Side-chain edits in a nanobody against a DUF4258 protein

The target was a bacterial DUF4258 domain-containing protein, possibly a single domain of it.

Target sequence: MHIDTLTFIKACIKHRKILWTYHVNMRLKKRFIPRDAILFSVNTYEIIEEYPRDKYLPSYLIYAAYKDLIIHIQIAVDINNDSITIVTAYRPTLDKWEMDLKTRRKP

Starting nanobody: QLQLVESGGGLVQAGGSMRLSCAASGFTGDYSAGWHRQAPGKQRELVAKIFYDVTIYDDSVKGRFTISRDNTKNTVYLQMNSLKVEDTAVYYCAARPRLVLGAPAYWGQGTQVTVSS

The predicted pose of the binder on its target:
């Protein structure tokens, strides 16, 4: 199955076809990442890593920029149910990411 | 009542073209719709889907098949060009109401497409 995954993700964000679990909501609050940083940064989205063999659904790591905030968003994609799930989101650090915050440093 | 009815299938020679239609009675707004196919002894597989302004195609049909929707007729189409024998299958229309997260998909009865060499 080939899809334009980024376009599908953007459509789900735009039309609010998003599953927000209790655990994700708690992590966003703890990390001071407002939902707006995910919802209103959609035009900046870039897929920077892919995890096609994740447990339930394939997932993708998204680079996003919202005002002064750079975040990474891991998103699971459910083509069959026309939805996405926010798996996690965090502010990337230079100890794990190159200066562009898009390329993972090698060990 | 939500109902999907396919039409347009039949016998076609390899290299030929065919258009399938799916009348989507009762669906309103921007519903998600798609075409699946099932060859004998195989699992049903997604062929093409239209989801808001996004179209999605299986690699085996990309560039040959085009999904489209006519909102004035509430009909979803699958234009199939450059048909191959391996495209032989029962083709099913499927749709999901856009406003209900987690709603089940609705399915048509299927239409046979047979591609002869």
């Amino acid at each position: 199955m080939h899809i334009d995954t980024l376009t599908f993700i953007k459509a789900c964000i735009k039309h609010r076809k998003i599953l927000w679990t209790y655990h994700v909501n708690m992590r966003l609050k703890k990390r001071f990442i407002p939902r707006d940083a995910i919802l209103f940064s959609v035009n900046t989205y870039e897929i920077i890593e892919e995890y096609p063999r994740d447990k339930y659904l394939p997932s993708y790591l998204i680079y996003a920029a919202y005002k002064d905030l750079i975040i990474h968003i891991q998103i699971a994609v459910d083509i069959n149910n026309d939805s996405i799930t926010i798996v996690t989101a965090y502010r990337p650090t230079l100890d794990k990411w190159e200066m562009d915050l898009k390329t993972r440093r090698k060990p | 009542q939500l109902q999907l009815v396919e039409s347009g299938g039949g016998l076609v020679q390899a290299g030929g073209s065919m258009r399938l239609s799916c009348a989507a009675s009762g669906f309103t707004g921007d519903y998600s719709a798609g075409w699946h196919r099932q060859a004998p002894g195989k699992q049903r597989e997604l062929v093409a889907k239209i989801f808001y302004d996004v179209t999605i195609y299986d690699d085996s049909v990309k560039g040959r098949f085009t999904i489209s929707r006519d909102n004035t007729k509430n009909t979803v189409y699958l234009q199939m060009n450059s048909l191959k024998v391996e495209d032989t299958a029962v083709y099913y229309c499927a749709a999901r109401p856009r406003l209900v997260l987690g709603a089940p998909a609705y399915w048509g009865q299927g239409t046979q497409v047979t591609v002869s060499s």

The site took in the target's N-terminal M1, H2 and I3, a helical face bearing T7, F8, A11, C12 and H15, the K17–L19 loop, and the I79–S83 stretch with its acidic D82. Numbering here is sequential along each chain and follows no antibody scheme. All structures and binding effects were computed from modelled interfaces, and none was measured. Each variant was compared with its parent, the best design up to that point.

S32→K + F51→K + R96→N likely disfavored complex formation, by a wide margin. In the parent, S32 in CDR1 hydrogen-bonded to target D82, R96 in CDR3 formed a salt bridge with it, and F51 in CDR2 lay against target F8, A11 and C12. The variant could not be placed reliably. A charge on that nonpolar patch and a lost salt bridge were both plausible costs.

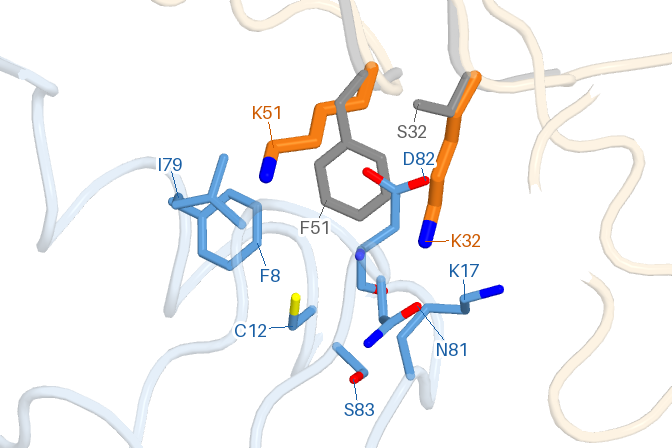
F51→K and S32→K on the parent's pose near target F8, C12 and D82, with old side chains gray, new ones orange and target residues blue. Here and below, any dashes link polar atoms that lie close in one sampled model; some don't hold up in repeat predictions, and the text doesn't count them.

From what the model said, L99→A likely had no effect on binding. L99 in CDR3 had no lasting contact, whereas the A99 backbone hydrogen-bonded to target K17. Binder D53 also gained a hydrogen bond to target H15, and binder V54 reached target A11. These extra contacts brought no predicted advantage, and the parent stayed.

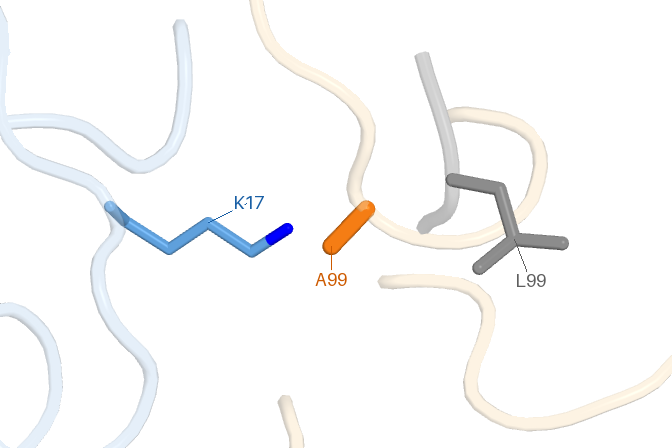
L99→A beside target K17, with the parent laid onto the variant's pose.

For D58→A, the prediction was neutral. This CDR2 aspartate only grazed target M1, and alanine grazed M1 and H2, so there was apparently little to lose. The edit was not kept.

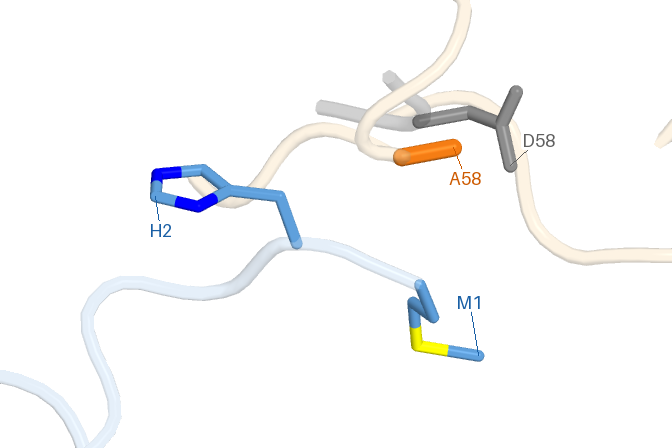
D58→A beside target M1 and H2.

Carrying K49→F + Y52→R, the modelled complex appeared far less stable than the parent's. In CDR2, K49 had formed a salt bridge with target D82 and a hydrogen bond to the I79 backbone, while Y52 had rested against target H15 and K17. No dependable pose emerged. Phenylalanine could supply neither of lysine's bonds, and arginine may have been repelled by K17.

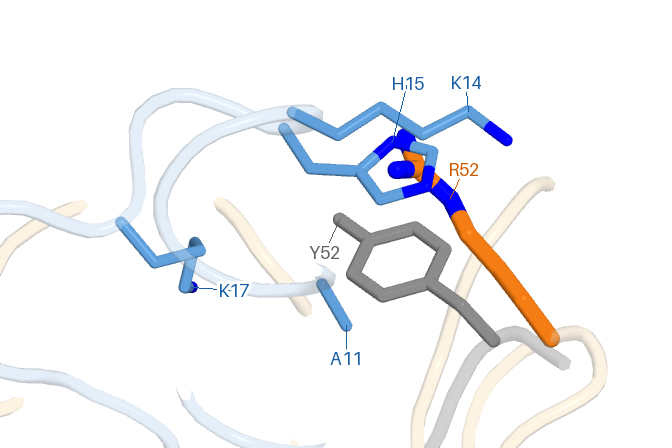
Y52→R on the parent's pose, near target H15 and K17.

K49→I was worth a look because, with no other edit, it impaired predicted binding. The variant's placement was uncertain, but isoleucine has no charge for target D82 and no side-chain donor for the I79 backbone. That suggested lysine's amino group mattered.

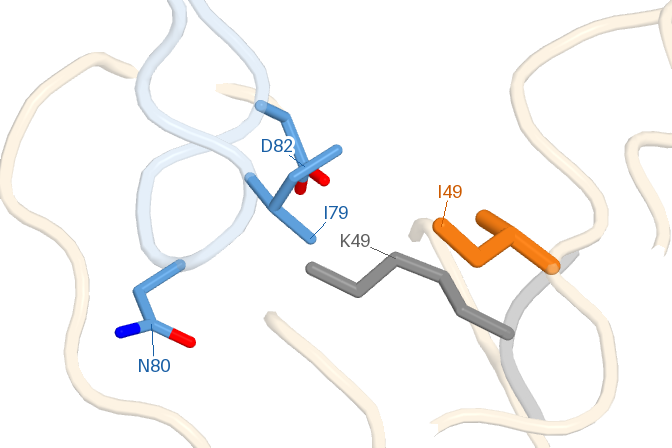
K49→I near target I79, N80 and D82.

Had the binder taken on Y52→Q + R96→Y, the expected result would have been a large loss of binding. Besides pairing with target D82, R96 had hydrogen-bonded to the N80 backbone and touched N81. Losing its charge, the Y52 ring or both could explain the result, though no trustworthy pose showed which.

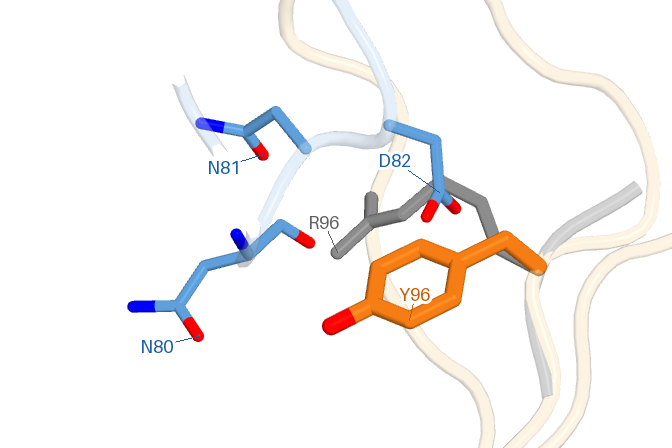
R96→Y on the parent's pose, near target N80, N81 and D82.

K49→V + Y52→T likely disfavored complex formation strongly, and left the binder's position unresolved. Both replacements are short and beta-branched. Valine could not pair with target D82, and threonine probably covered less of target H15 and K17 than tyrosine had.

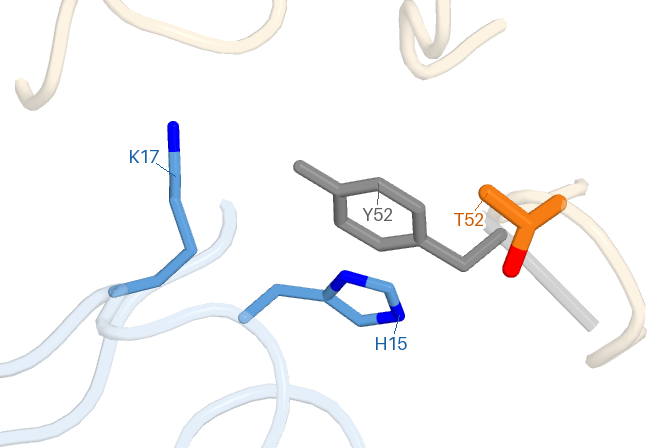
Y52→T on the parent's pose, near target H15 and K17.

According to the model, Y52→Q + R96→H + V100→D likely diminished binding greatly. Binder V100 in CDR3 had only brushed target K17. An aspartate there might have attracted that lysine, but the complex was too uncertain to tell. Histidine, shorter than arginine and mostly neutral, was presumably a poor partner for target D82, and the Y52 ring was again missing.

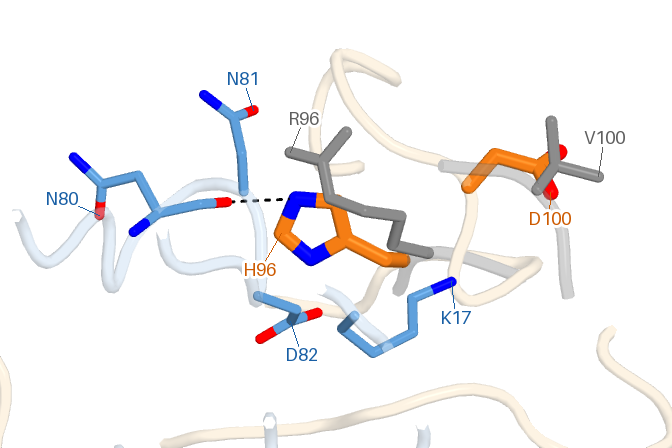
R96→H and V100→D near target K17, N80, N81 and D82.

For Y57→N + R98→N + L99→A, the prediction was favorable, and this variant became the parent. Position 57 in CDR2 went from skimming target M1 and H2 to skimming H2 and I3. Position 98 in CDR3 kept its backbone hydrogen bond to target K17, and A99 made no lasting contact. The contacts did not explain the gain. Removing a positive charge near K17 may have helped, but that edit was not tested alone.

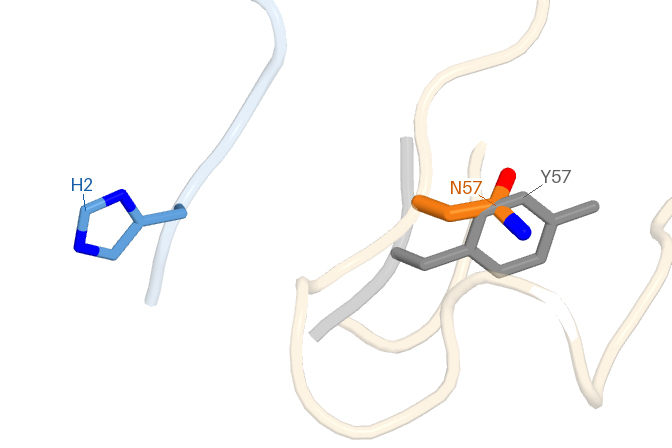
Y57→N beside target H2.

With K49→Y, the modelled complex appeared far less stable than the new parent's and had no well-defined pose. Tyrosine can donate a hydrogen bond, but it is bulky and uncharged. As with isoleucine, losing the salt bridge to target D82 was a likely cause.

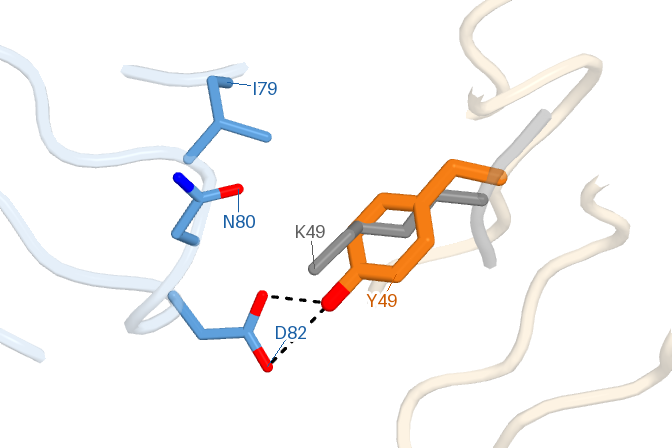
K49→Y near target I79, N80 and D82.

T55→L + N57→I deserved a look because the pair improved predicted binding, and both CDR2 edits were carried forward. Position 55 made no persistent contact before or after. I57 replaced a glancing touch with a backbone-to-backbone hydrogen bond to target H2, while framework D59 lost its bond of that kind. Binder K49 gained a hydrogen bond to the target's N80 backbone, and binder V54 and I56 reached target F8 and M1, respectively. Isoleucine favors an extended backbone and may have helped align CDR2, although either edit could have been responsible.

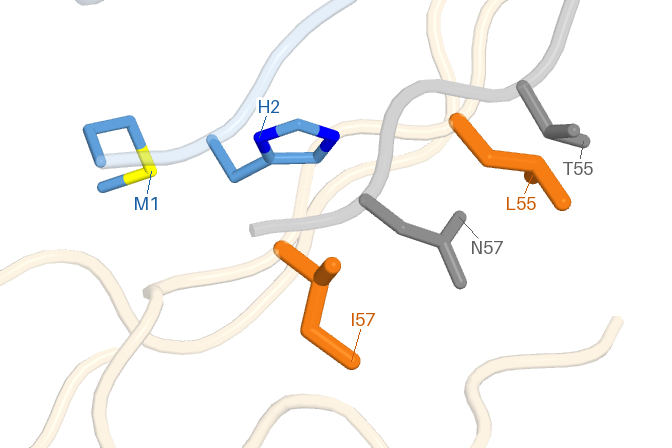
N57→I and T55→L with target M1 and H2.

Had the binder adopted L101→Y, the computed result would have been a loss of binding. L101 in CDR3 had nestled against target K17 and L19, whereas tyrosine only brushed L19 and S83. Binder I57 also lost its bond to target H2, and binder D59 its contact with target M1. The larger, flat ring perhaps fitted poorly enough to shift the binder.

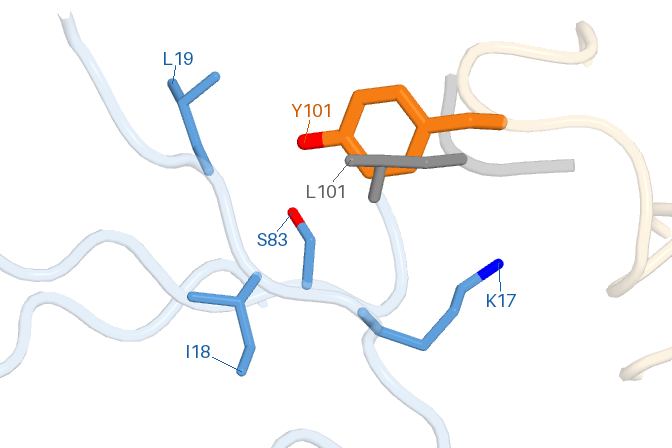
L101→Y among target K17, I18, L19 and S83.

K49→H + F51→K + D58→I likely disfavored complex formation severely. The parent's D58 had by then settled against target M1, but the new residues' contacts could not be established. Histidine probably failed to replace lysine's charge at target D82, while K51 offered a charge to the nonpolar patch around target F8.

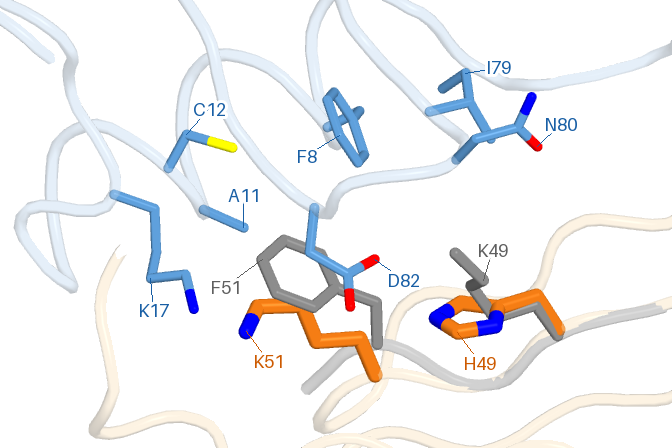
F51→K and K49→H on the parent's pose, near target F8, A11, C12 and D82.

From what the model said, N98→L likely enhanced binding, and it joined the parent. The backbone hydrogen bond to target K17 survived, as it had when arginine became asparagine, and leucine added packing against target D82. Since this edit stood alone, that packing was a reasonable explanation. Even a charged residue offers carbon atoms for a nonpolar neighbor to lean on.

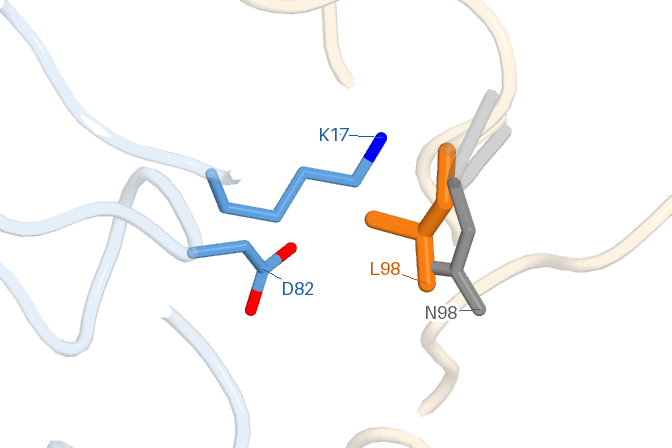
N98→L with target K17 and D82.

For Y52→K + R96→T + L98→I, the prediction was strongly unfavorable. K52 still touched target H15 but no longer K17. T96 kept none of arginine's contacts with target N80, N81 and D82. I98 retained the backbone bond to K17 but lost the packing on D82. Each position gave something up, so the cost could not be assigned to one.

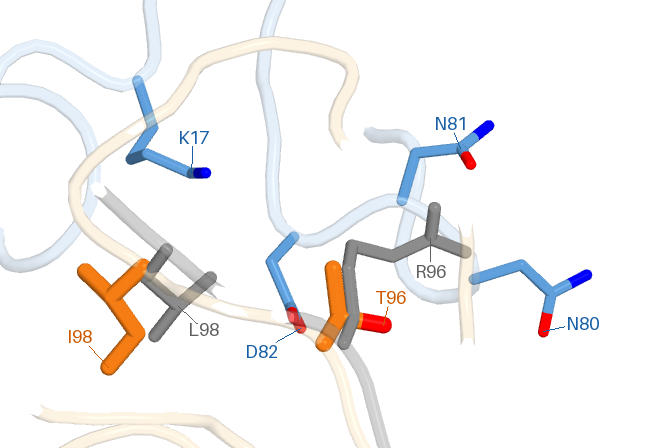
R96→T and L98→I near target K17, N80, N81 and D82.

Carrying R96→E, the modelled complex appeared much less stable than the parent's. Arginine's salt bridge and hydrogen bonds gave way to a carboxylate close to target D82. Attraction had presumably become repulsion, consistent with the poor predictions for every other variant lacking R96.

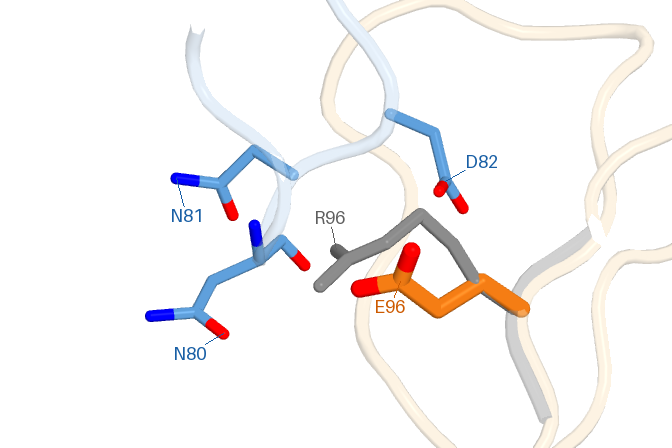
R96→E near target N80, N81 and D82.

Y52→M + D58→E merited a look because it impaired predicted binding. E58 lay against target M1 just as aspartate had, while M52 held on to target H15 but lost K17. This pointed to the missing ring, whose broad face could span both residues, though a cost from E58 was not excluded.

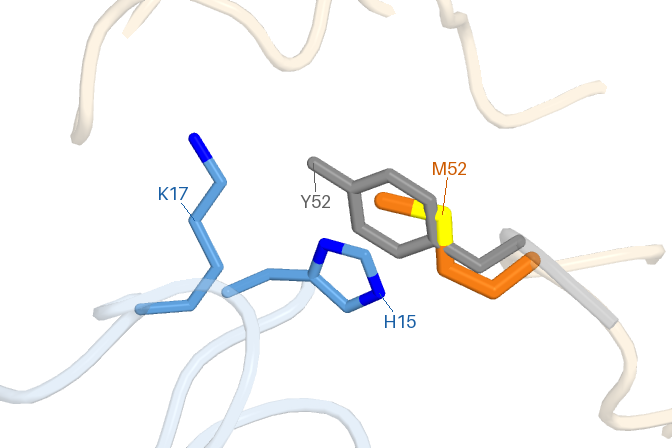
Y52→M beside target H15 and K17.

Had the binder taken on V54→Q, the expected result would have been weaker binding. This CDR2 valine had touched target T7 and F8, whereas glutamine met only T7. A flexible polar side chain was probably a poorer neighbor for the F8 ring.

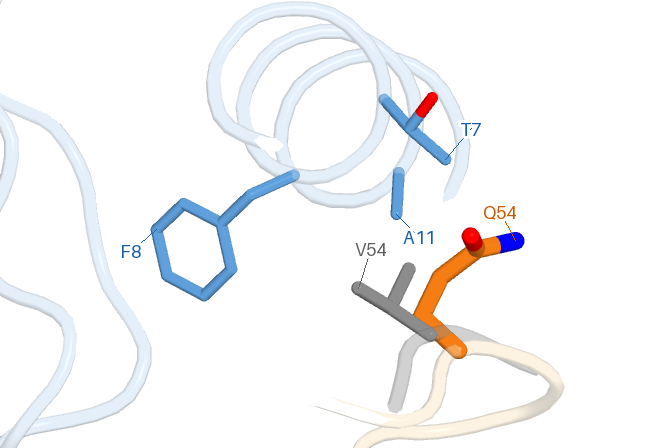
V54→Q near target T7, F8 and A11.

The best design overall carried T55→L + Y57→I + R98→L + L99→A relative to the start and was predicted to bind far better. Its interface was modelled with moderate confidence.

Final nanobody: QLQLVESGGGLVQAGGSMRLSCAASGFTGDYSAGWHRQAPGKQRELVAKIFYDVLIIDDSVKGRFTISRDNTKNTVYLQMNSLKVEDTAVYYCAARPLAVLGAPAYWGQGTQVTVSS

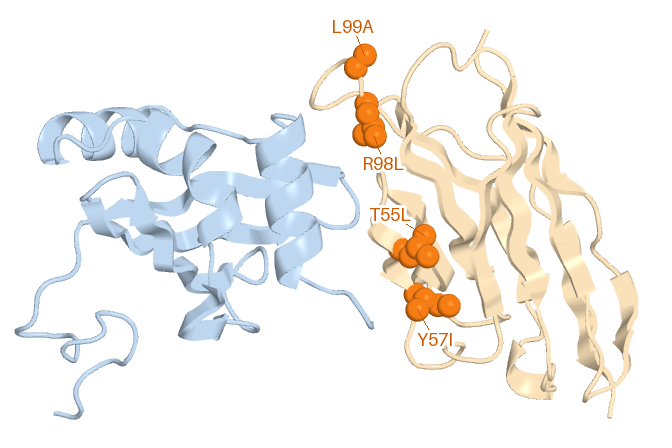
The whole final complex, with the target pale blue, the binder pale orange and the side chains that differ from the start as orange spheres.

The predictions favored a binder that surrounded target D82 with positive K49 and R96, both also hydrogen-bonded to the neighboring loop, supported by a hydrogen bond from S32 and packing from L98. Along the target's helix and K17–L19 loop, they favored aromatic F51 and Y52 and aliphatic V54 and L101, although positions 32, 51 and 52 were only edited in combination. At the target's N-terminus, the preferred design used nonpolar I56 and the backbone of I57, with framework L46, D59 and K62 adding contacts. L55 and A99 came along without a demonstrated benefit of their own. The predictions argued against neutral replacements at binder positions 49 and 96, an acid at 96, lysine at 51, loss of the ring at 52, glutamine at 54 and tyrosine at 101.